Editing a minibinder against an ArsR-family regulator

The starting design is an 81-residue minibinder with four helices, set against a largely helical surface of its target, an ArsR-family transcriptional regulator from Pseudomonadota. All structures and binding outcomes here are computed predictions, not measurements.

Target sequence: MDIDRLLPPESAAQAFAALGSEPRLEVIRALVRAGPEGLPVGALQERLGIAASTLSHHLRFLAAADLLSQERQGRSLICRARFANIEALAHFLHAECCADAAGQAHEAHSGCGASPSLPVSPVSKETAR

Starting binder sequence: SASASSRVYSGEQLRGALALLYLLAVRRGDDTPESRAAVREAMRSVPDRPLTRREFARTAARRWPRRVGEPFEAVLRRLLR

Predicted complex (target, then binder):
Amino acid sequence: MDIDRLLPPESAAQAFAALGSEPRLEVIRALVRAGPEGLPVGALQERLGIAASTLSHHLRFLAAADLLSQERQGRSLICRARFANIEALAHFLHAECCADAAGQAHEAHSGCGASPSLPVSPVSKETAR
Amino acid sequence: SASASSRVYSGEQLRGALALLYLLAVRRGDDTPESRAAVREAMRSVPDRPLTRREFARTAARRWPRRVGEPFEAVLRRLLR
């Protein structure tokens, strides 16, 4: 199974956008810290100190991006981070970040990071803006 | 639309990439007030303009907060193993 190449670019883009908000990051962070058992939505709200409608909006956005799940258990709605999907995003990011050197990472330290040993700005990047 | 151009990335998506790397550290238990603040600061510094795939990769690598500890590549490689 090629799990590292299964994530569609549209799905990855949506998930990155969903994570790119400090308030939404705080929601997901709380669920990652809670581990596989997750948290009831009331406990999550209490930890975050935000209005219920605000949390509901964040949860809907994050769930649409497959970053968390919500499951009714009796009177409680249990929220859980979907860490397998978070890991799939990490794999996607690695492919986008490092795969431009496909099959050749080179001896230079400039694979996925900026290298101070050479100008990291090719002449074409100096174009005025 | 979020995915009409797969080769252009928004600042929001780049902020999401930084957030992702932080969440991987949180899962490992590397969640300190310092790392949390550093990631938030890094997210706020991301330009609000469209980025090419290559600019996206370079900016994500450059914006990783060194105060969190592990370099961007090392964290990613370990978690993709």

The binder's first helix lays Ala17, Ala19, Leu20 and Leu23 on a hydrophobic patch that includes target Phe16, Leu19, Leu25 and Leu93. Its second helix offers arginines to target Glu22 and Glu26, while its third and fourth lie along the target stretch from His91 to Cys97. Below, every edit is made to the binder, and target residues are always marked as such. Each design is built from and compared with the best design so far, initially the starting one.

The first design combines Ser3Phe, Phe56Tyr and Phe72Leu, and the predicted effect is neutral. Position 3 is in a loop off the interface. In the third helix, the more polar tyrosine gives up the contact of Phe56 with target Leu93. In the fourth, the smaller Leu72 keeps target Cys97 but leaves target Leu93 and Cys112. The binder shifts and its Leu76 reaches target Leu93, which may compensate.

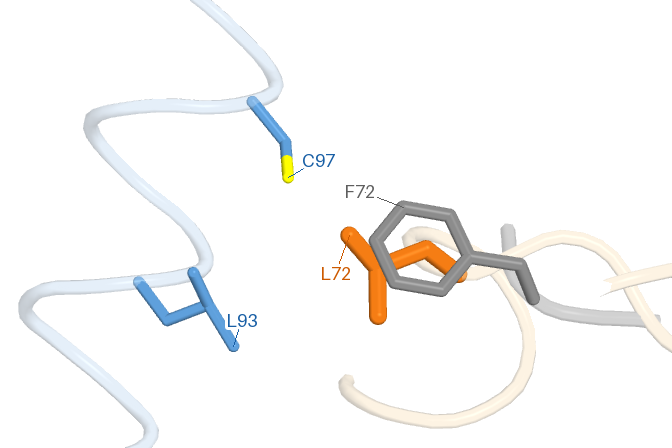
Phe72Leu near target Leu93 and Cys97, with the old binder overlaid on the new pose, the old side chain gray, the new one orange and target residues blue. Dashes in these pictures mark polar contacts in a single prediction; some don't hold up in repeat predictions, and the text doesn't count them.

With Arg58Ala, Phe72Asp and Glu73Leu, the design comes out about level in the prediction. Arg58 has no regular partner to lose. Position 72 lets go of target Leu93, Cys97 and Cys112, and position 73 of target Cys112 and Gly113, suggesting that these contacts matter little in the starting design.

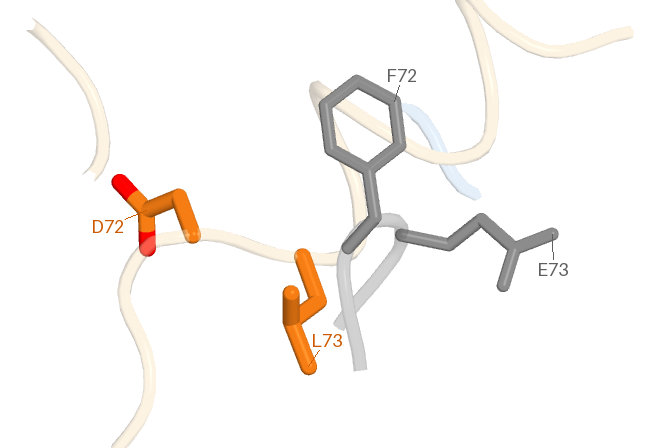
Glu73Leu and Phe72Asp, with the old binder overlaid on the new pose and no target residue near enough to draw.

Gly16Ile with Val26Met is expected to give a much weaker binder. Both sit in the first helix, where Gly16 grazes target Phe16, Leu19 and Gly20, and Val26 rests on target Val32 and Arg33. The edited binder cannot be placed reliably, so its contacts are unknown. A branched side chain may not fit where glycine lets the helices approach, though the methionine could also be responsible.

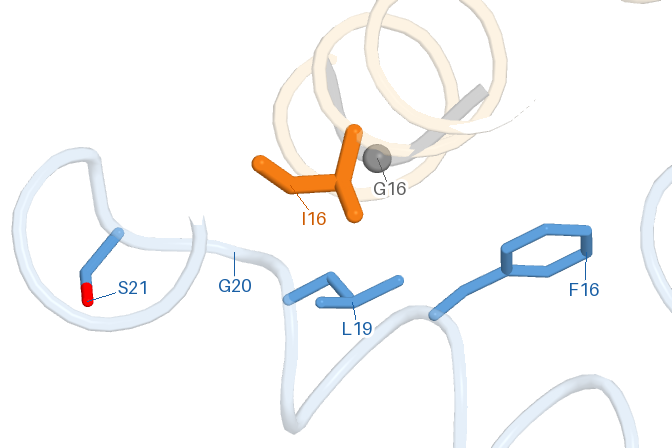
Gly16Ile beside target Phe16, Leu19, Gly20 and Ser21.

For Gln13Glu with Asp31Glu, the predicted effect is negligible. Glu13 stays against target Ala13 and Phe16 but leaves target Ala17 as the pose shifts. In the loop after the first helix, Glu31 preserves the salt bridges to target Arg29 and Arg33, so the longer acid appears to serve here too.

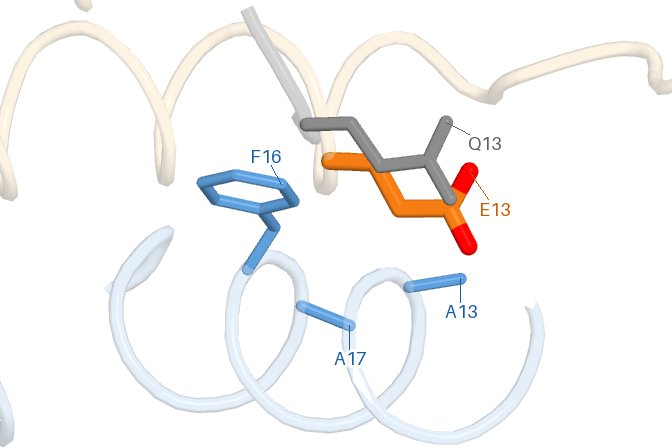
Gln13Glu with target Ala13, Phe16 and Ala17.

Ser45Ala and Ala57Val together leave the prediction about where it was. Position 45, in the second helix, has no lasting contact either way. In the third helix, valine extends the packing of position 57 from target Cys97 to target Glu96, and the shifted binder brings Leu76 onto target Leu93, without net benefit.

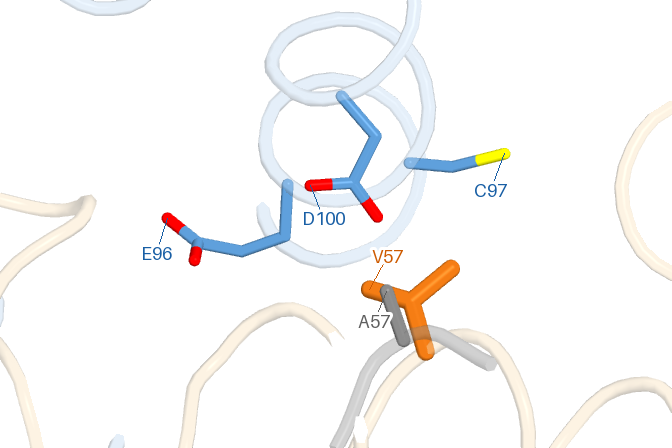
Ala57Val near target Glu96, Cys97 and Asp100, with the old binder overlaid on the new pose.

Asp30Glu and Ala57Val together come out ahead in the prediction. Val57 again covers target Glu96 and Cys97, while loop position 30 engages the target with neither acid. Fuller packing by valine is a plausible help, but the previous design has it too, so the credit belongs to the pair. Both edits are carried forward in the best design so far.

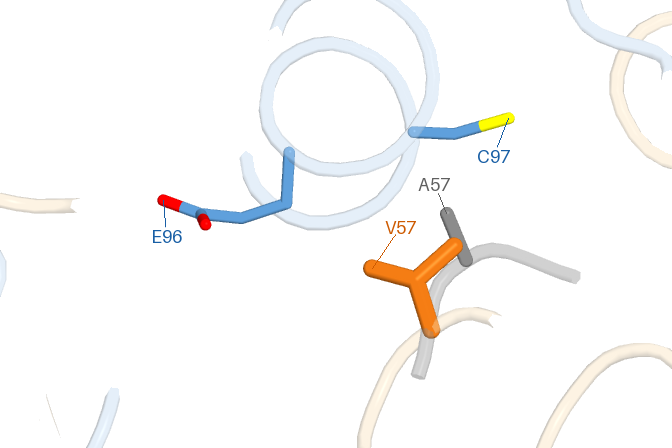
Ala57Val with target Glu96 and Cys97.

The design with Ser45Ala and Arg53Asn is expected to be a weaker binder. Position 45 remains off the interface. Arg53, in the third helix, lies along target Glu96, Ala99 and Asp100 and forms a salt bridge with that glutamate. Asparagine still hydrogen-bonds to target Glu96, but being short and neutral, it probably suits this acidic patch less well.

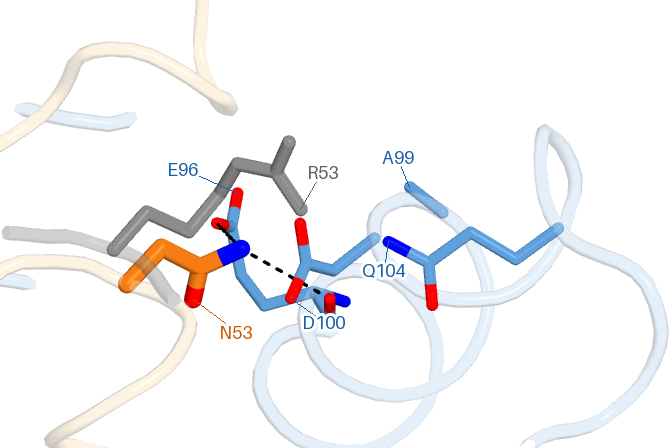
Arg53Asn among target Glu96, Ala99, Asp100 and Gln104.

Next come Asp31Glu, Arg58Glu and Glu73Leu, whose predicted effect is negative. This time Glu31 holds target Arg29 but loses target Arg33. Position 58 has no stable partner before or after, and Leu73 drops the contacts of Glu73 with target His94, Cys112 and Gly113. The binder also moves, losing packing elsewhere, including Arg53 on target Glu96, so no single edit can be blamed.

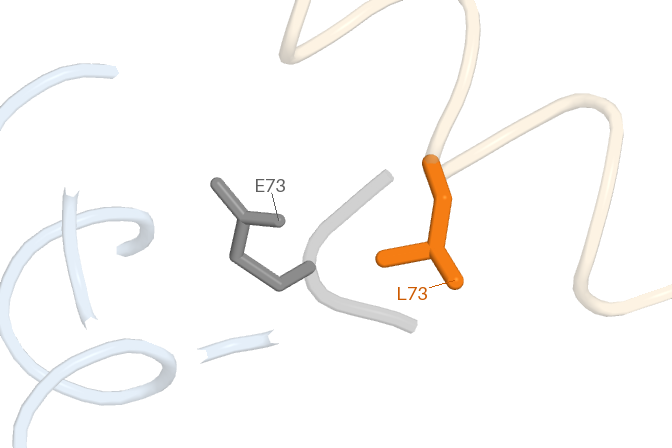
Glu73Leu, with the old binder overlaid on the new pose and no target residue within drawing range.

A design carrying Ala4Pro, Leu14Val and Ser35Leu is expected to be a stronger binder. These positions, in the opening loop, first helix and second helix, make no persistent contact with the target before or after. Binder Leu20 gains packing against target Leu93, which hints at an indirect effect, but the contacts do not otherwise explain the result. This becomes the best design so far, with all three edits kept.

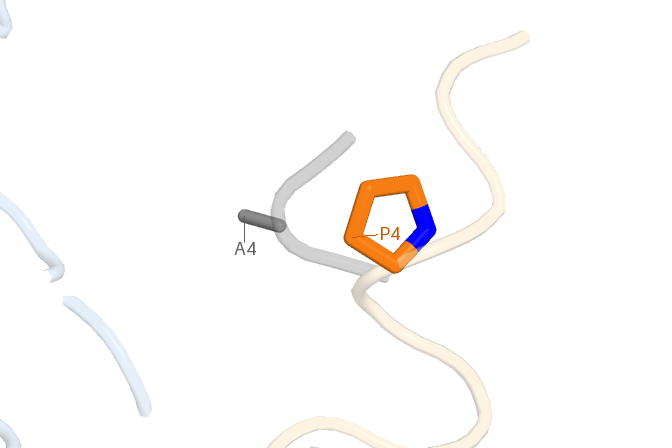
Ala4Pro, with the old binder overlaid on the new pose and no target residue close enough to show.

Arg58Tyr with Leu76Ala comes out behind in the prediction. Arg58 only brushes target Asp100 and Gln104, and tyrosine finds no partner. Leu76, in the fourth helix, sits against target Leu93, His94 and Cys97, none of which alanine holds. Losing that hydrophobic packing is the likelier cause.

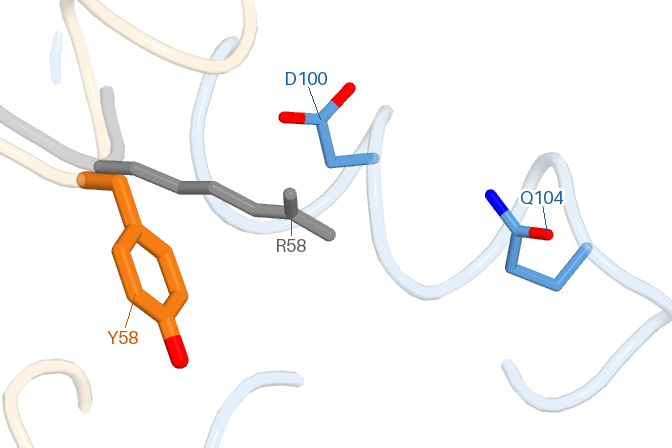
Arg58Tyr near target Asp100 and Gln104.

The predicted effect of Ser6Glu, Val8Arg and Glu41Ala is neutral. Neither the old nor the new residues, in the opening loop and second helix, engage the target consistently, which may be why these changes of charge are tolerated.

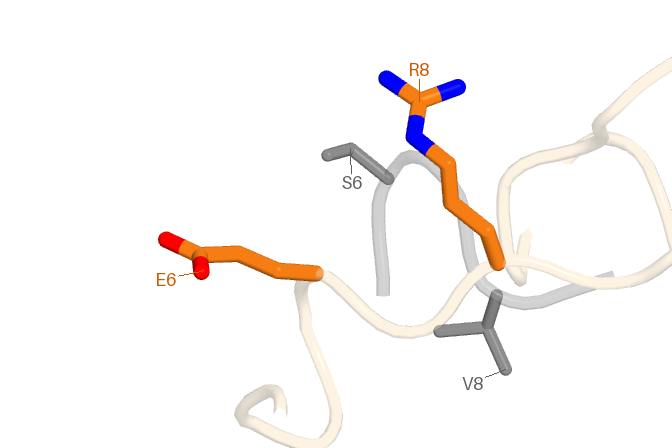
Ser6Glu and Val8Arg, with no target residue near enough to draw.

Ser6Asp, Thr32Ser and Pro71Asp come out roughly even with the best design so far in the prediction. All are in loops and start without a regular target partner. Only Asp71 picks one up, target Ser110, to no apparent advantage.

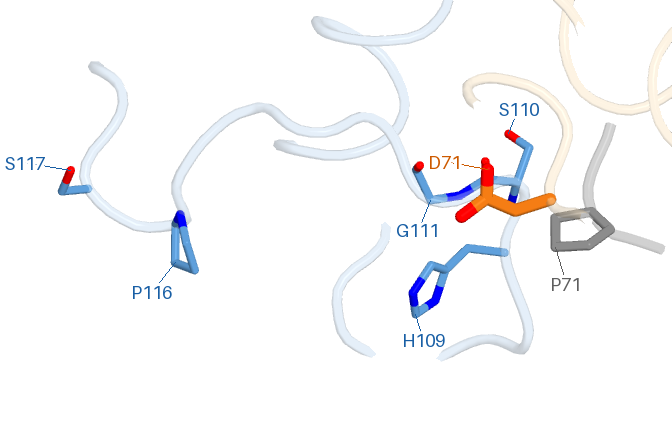
Pro71Asp near target His109, Ser110 and Gly111.

For Pro65Arg with Glu73Leu, the predicted effect is positive. Position 65 stays off the interface, though replacing proline may ease the third helix. Leu73 retains target Cys97 while giving up a hydrogen bond to target His94 and packing on target Cys112. Meanwhile target Leu93 gains binder Phe72 and loses binder Leu21. Glu73Leu has already appeared in a level design and a losing one, so it cannot take the credit alone. Both edits join the best design so far.

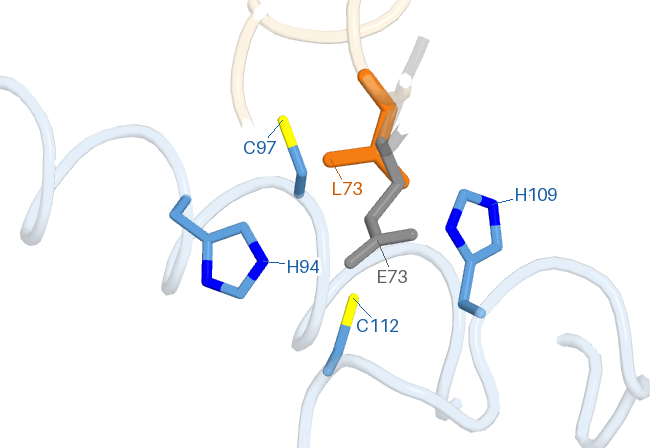
Glu73Leu near target His94, Cys97 and Cys112, with the old binder overlaid on the new pose.

Leu73Tyr, Arg77Met and Arg81Leu put the design far behind in the prediction. Tyrosine loses target Cys97, Met77 loses a glancing approach to target His94 and Gly111, and terminal Leu81 merely skims target His94. Binder Phe72 and Leu76 both leave target Leu93, and a salt bridge that Arg58 has by now formed with target Asp100 breaks. Together the edits seem to unsettle how the last two helices sit.

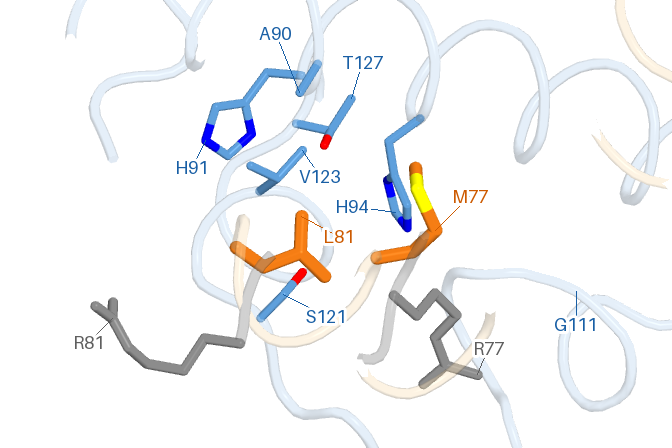
Arg77Met and Arg81Leu near target Ala90, His91, His94 and Gly111.

Met43Val with Leu76Phe is expected to make a weaker binder. Met43 stretches from the second helix to target Gly20, Glu22 and Leu25, which the shorter valine does not reach. Phe76 keeps target Leu93 and His94 and adds target Ala90. Elsewhere, binder Arg7 trades target Glu96 for target Glu10, and Tyr9 loses its hydrogen bond to target Glu96. The added aromatic packing apparently fails to offset these losses.

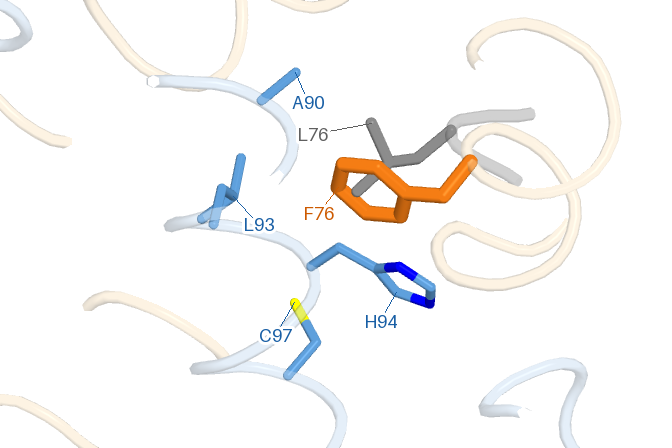
Leu76Phe with target Ala90, Leu93, His94 and Cys97.

Combining Arg7Phe and Leu80Arg has a negative predicted effect. In the opening loop, Phe7 lies on target Pro9, Glu10 and Ala13 but cannot replace the arginine's salt bridge to target Glu96. In the fourth helix, Leu80 fits against target Ala90, His91 and His94, whereas Arg80 only grazes target His94 and Val120. The pose shifts, and binder Glu12 loses its salt bridge to target Arg24. Either edit could be costly, since one removes a paired charge and the other puts a charge where leucine packed.

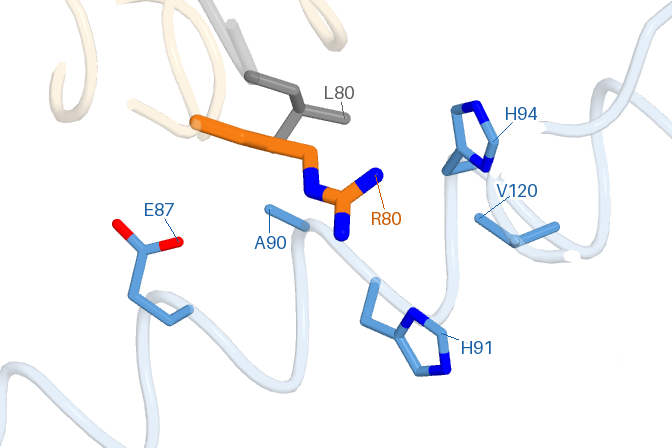
Leu80Arg near target Ala90, His91, His94 and Val120.

With Leu20Tyr and Val57Gln, the design is expected to be a far weaker binder. Leu20 nestles among target Leu19, Ile86, Leu89, Ala90 and Leu93. Tyrosine swaps target Leu19 for target Phe16 and hydrogen-bonds to the backbone of target Ala90, while Gln57 exchanges valine's packing for a hydrogen bond to the backbone of target Cys97. Binder Glu12, Gln13 and Leu24 also lose contacts. Larger, more polar residues may fit these sites poorly despite their new hydrogen bonds.

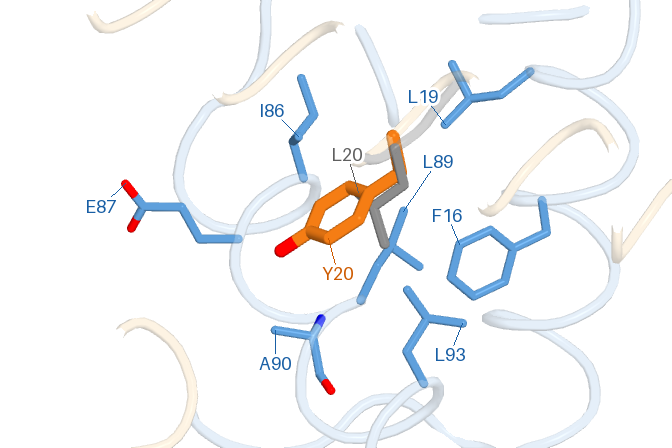
Leu20Tyr among target Phe16, Leu19, Ile86, Leu89, Ala90 and Leu93, with the old binder overlaid on the new pose.

Leu35Ser, Val57Ala and Leu73Glu restore three starting residues, and the predicted effect is strongly negative. Position 35 stays out of contact, Ala57 keeps target Cys97 but loses target Glu96, and Glu73 moves from target Cys97 to target Cys98 and Cys112. As the binder shifts, Leu20 leaves target Ile86, Arg58 leaves target Asp100 and Leu80 leaves target His94. The three hydrophobic residues appear valuable as a group, though their shares cannot be separated.

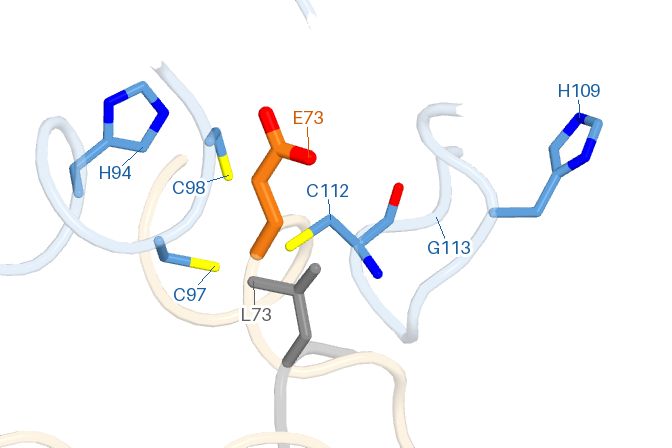
Leu73Glu near target His94, Cys97, Cys98 and Cys112.

The design with Arg15Glu and Leu76Val comes out behind in the prediction. In the first helix, Glu15 still touches target Gly20 but lacks arginine's hydrogen bond to that backbone. The shorter Val76 keeps target His94 and exchanges target Leu93 for target Ala90. The shifted pose adds some packing elsewhere but separates binder Arg7 and Tyr9 from target Glu96, so both polar and hydrophobic losses may contribute.

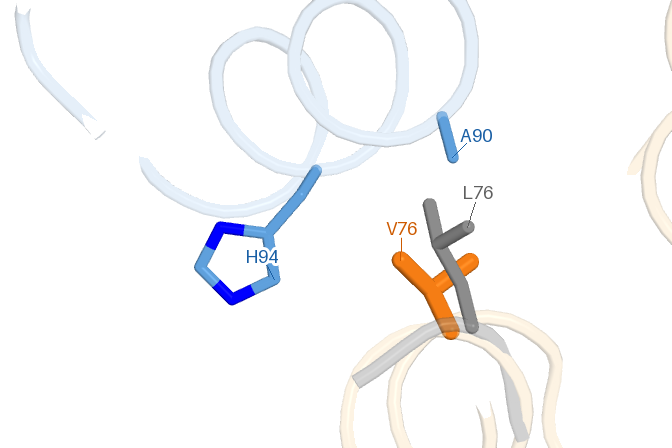
Leu76Val with target Ala90 and His94, with the old binder overlaid on the new pose.

The best design overall carries Ala4Pro, Leu14Val, Asp30Glu, Ser35Leu, Ala57Val, Pro65Arg and Glu73Leu. It is expected to be a much stronger binder than the starting design, and its interface is predicted with confidence.

Final binder sequence: SASPSSRVYSGEQVRGALALLYLLAVRRGEDTPELRAAVREAMRSVPDRPLTRREFVRTAARRWRRRVGEPFLAVLRRLLR

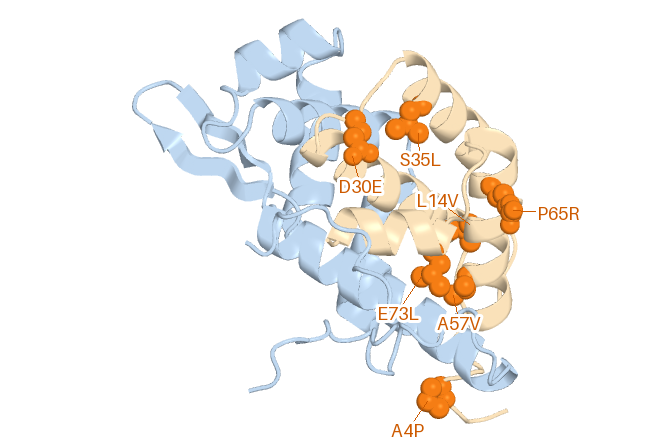
The whole final complex, with the target pale blue, the binder pale orange and side chains that differ from the start as orange spheres.

For this target, the predictions favor a close-fitting hydrophobic center. The binder's first helix supplies small residues at 16, 17 and 19 and leucines at 20 and 23, facing the patch around target Phe16, Leu19, Leu25 and Leu93. The long Met43 adds to that packing, while Val57, Leu73, Leu76 and Leu80 cover the target from Ala90 to Cys97. Around this center they favor matched charges: acids at binder 12 and 31 for target Arg24, Arg29 and Arg33, arginines at 36, 40 and 44 for target Glu22 and Glu26, and arginines at 7, 53 and 58 near target Glu96 and Asp100. Positions off the interface also deserve attention, as one gain comes entirely from them.

Because the edits come in groups, the cautions are inferences. The predictions disfavor designs that add bulk at binder 16, 20 or 26, shorten 43, 53 or 76, put polar residues at 57 or 80, or remove the arginines at 7 or 15. They tend to favor keeping snug packing and paired charges over gaining a new hydrogen bond at their expense.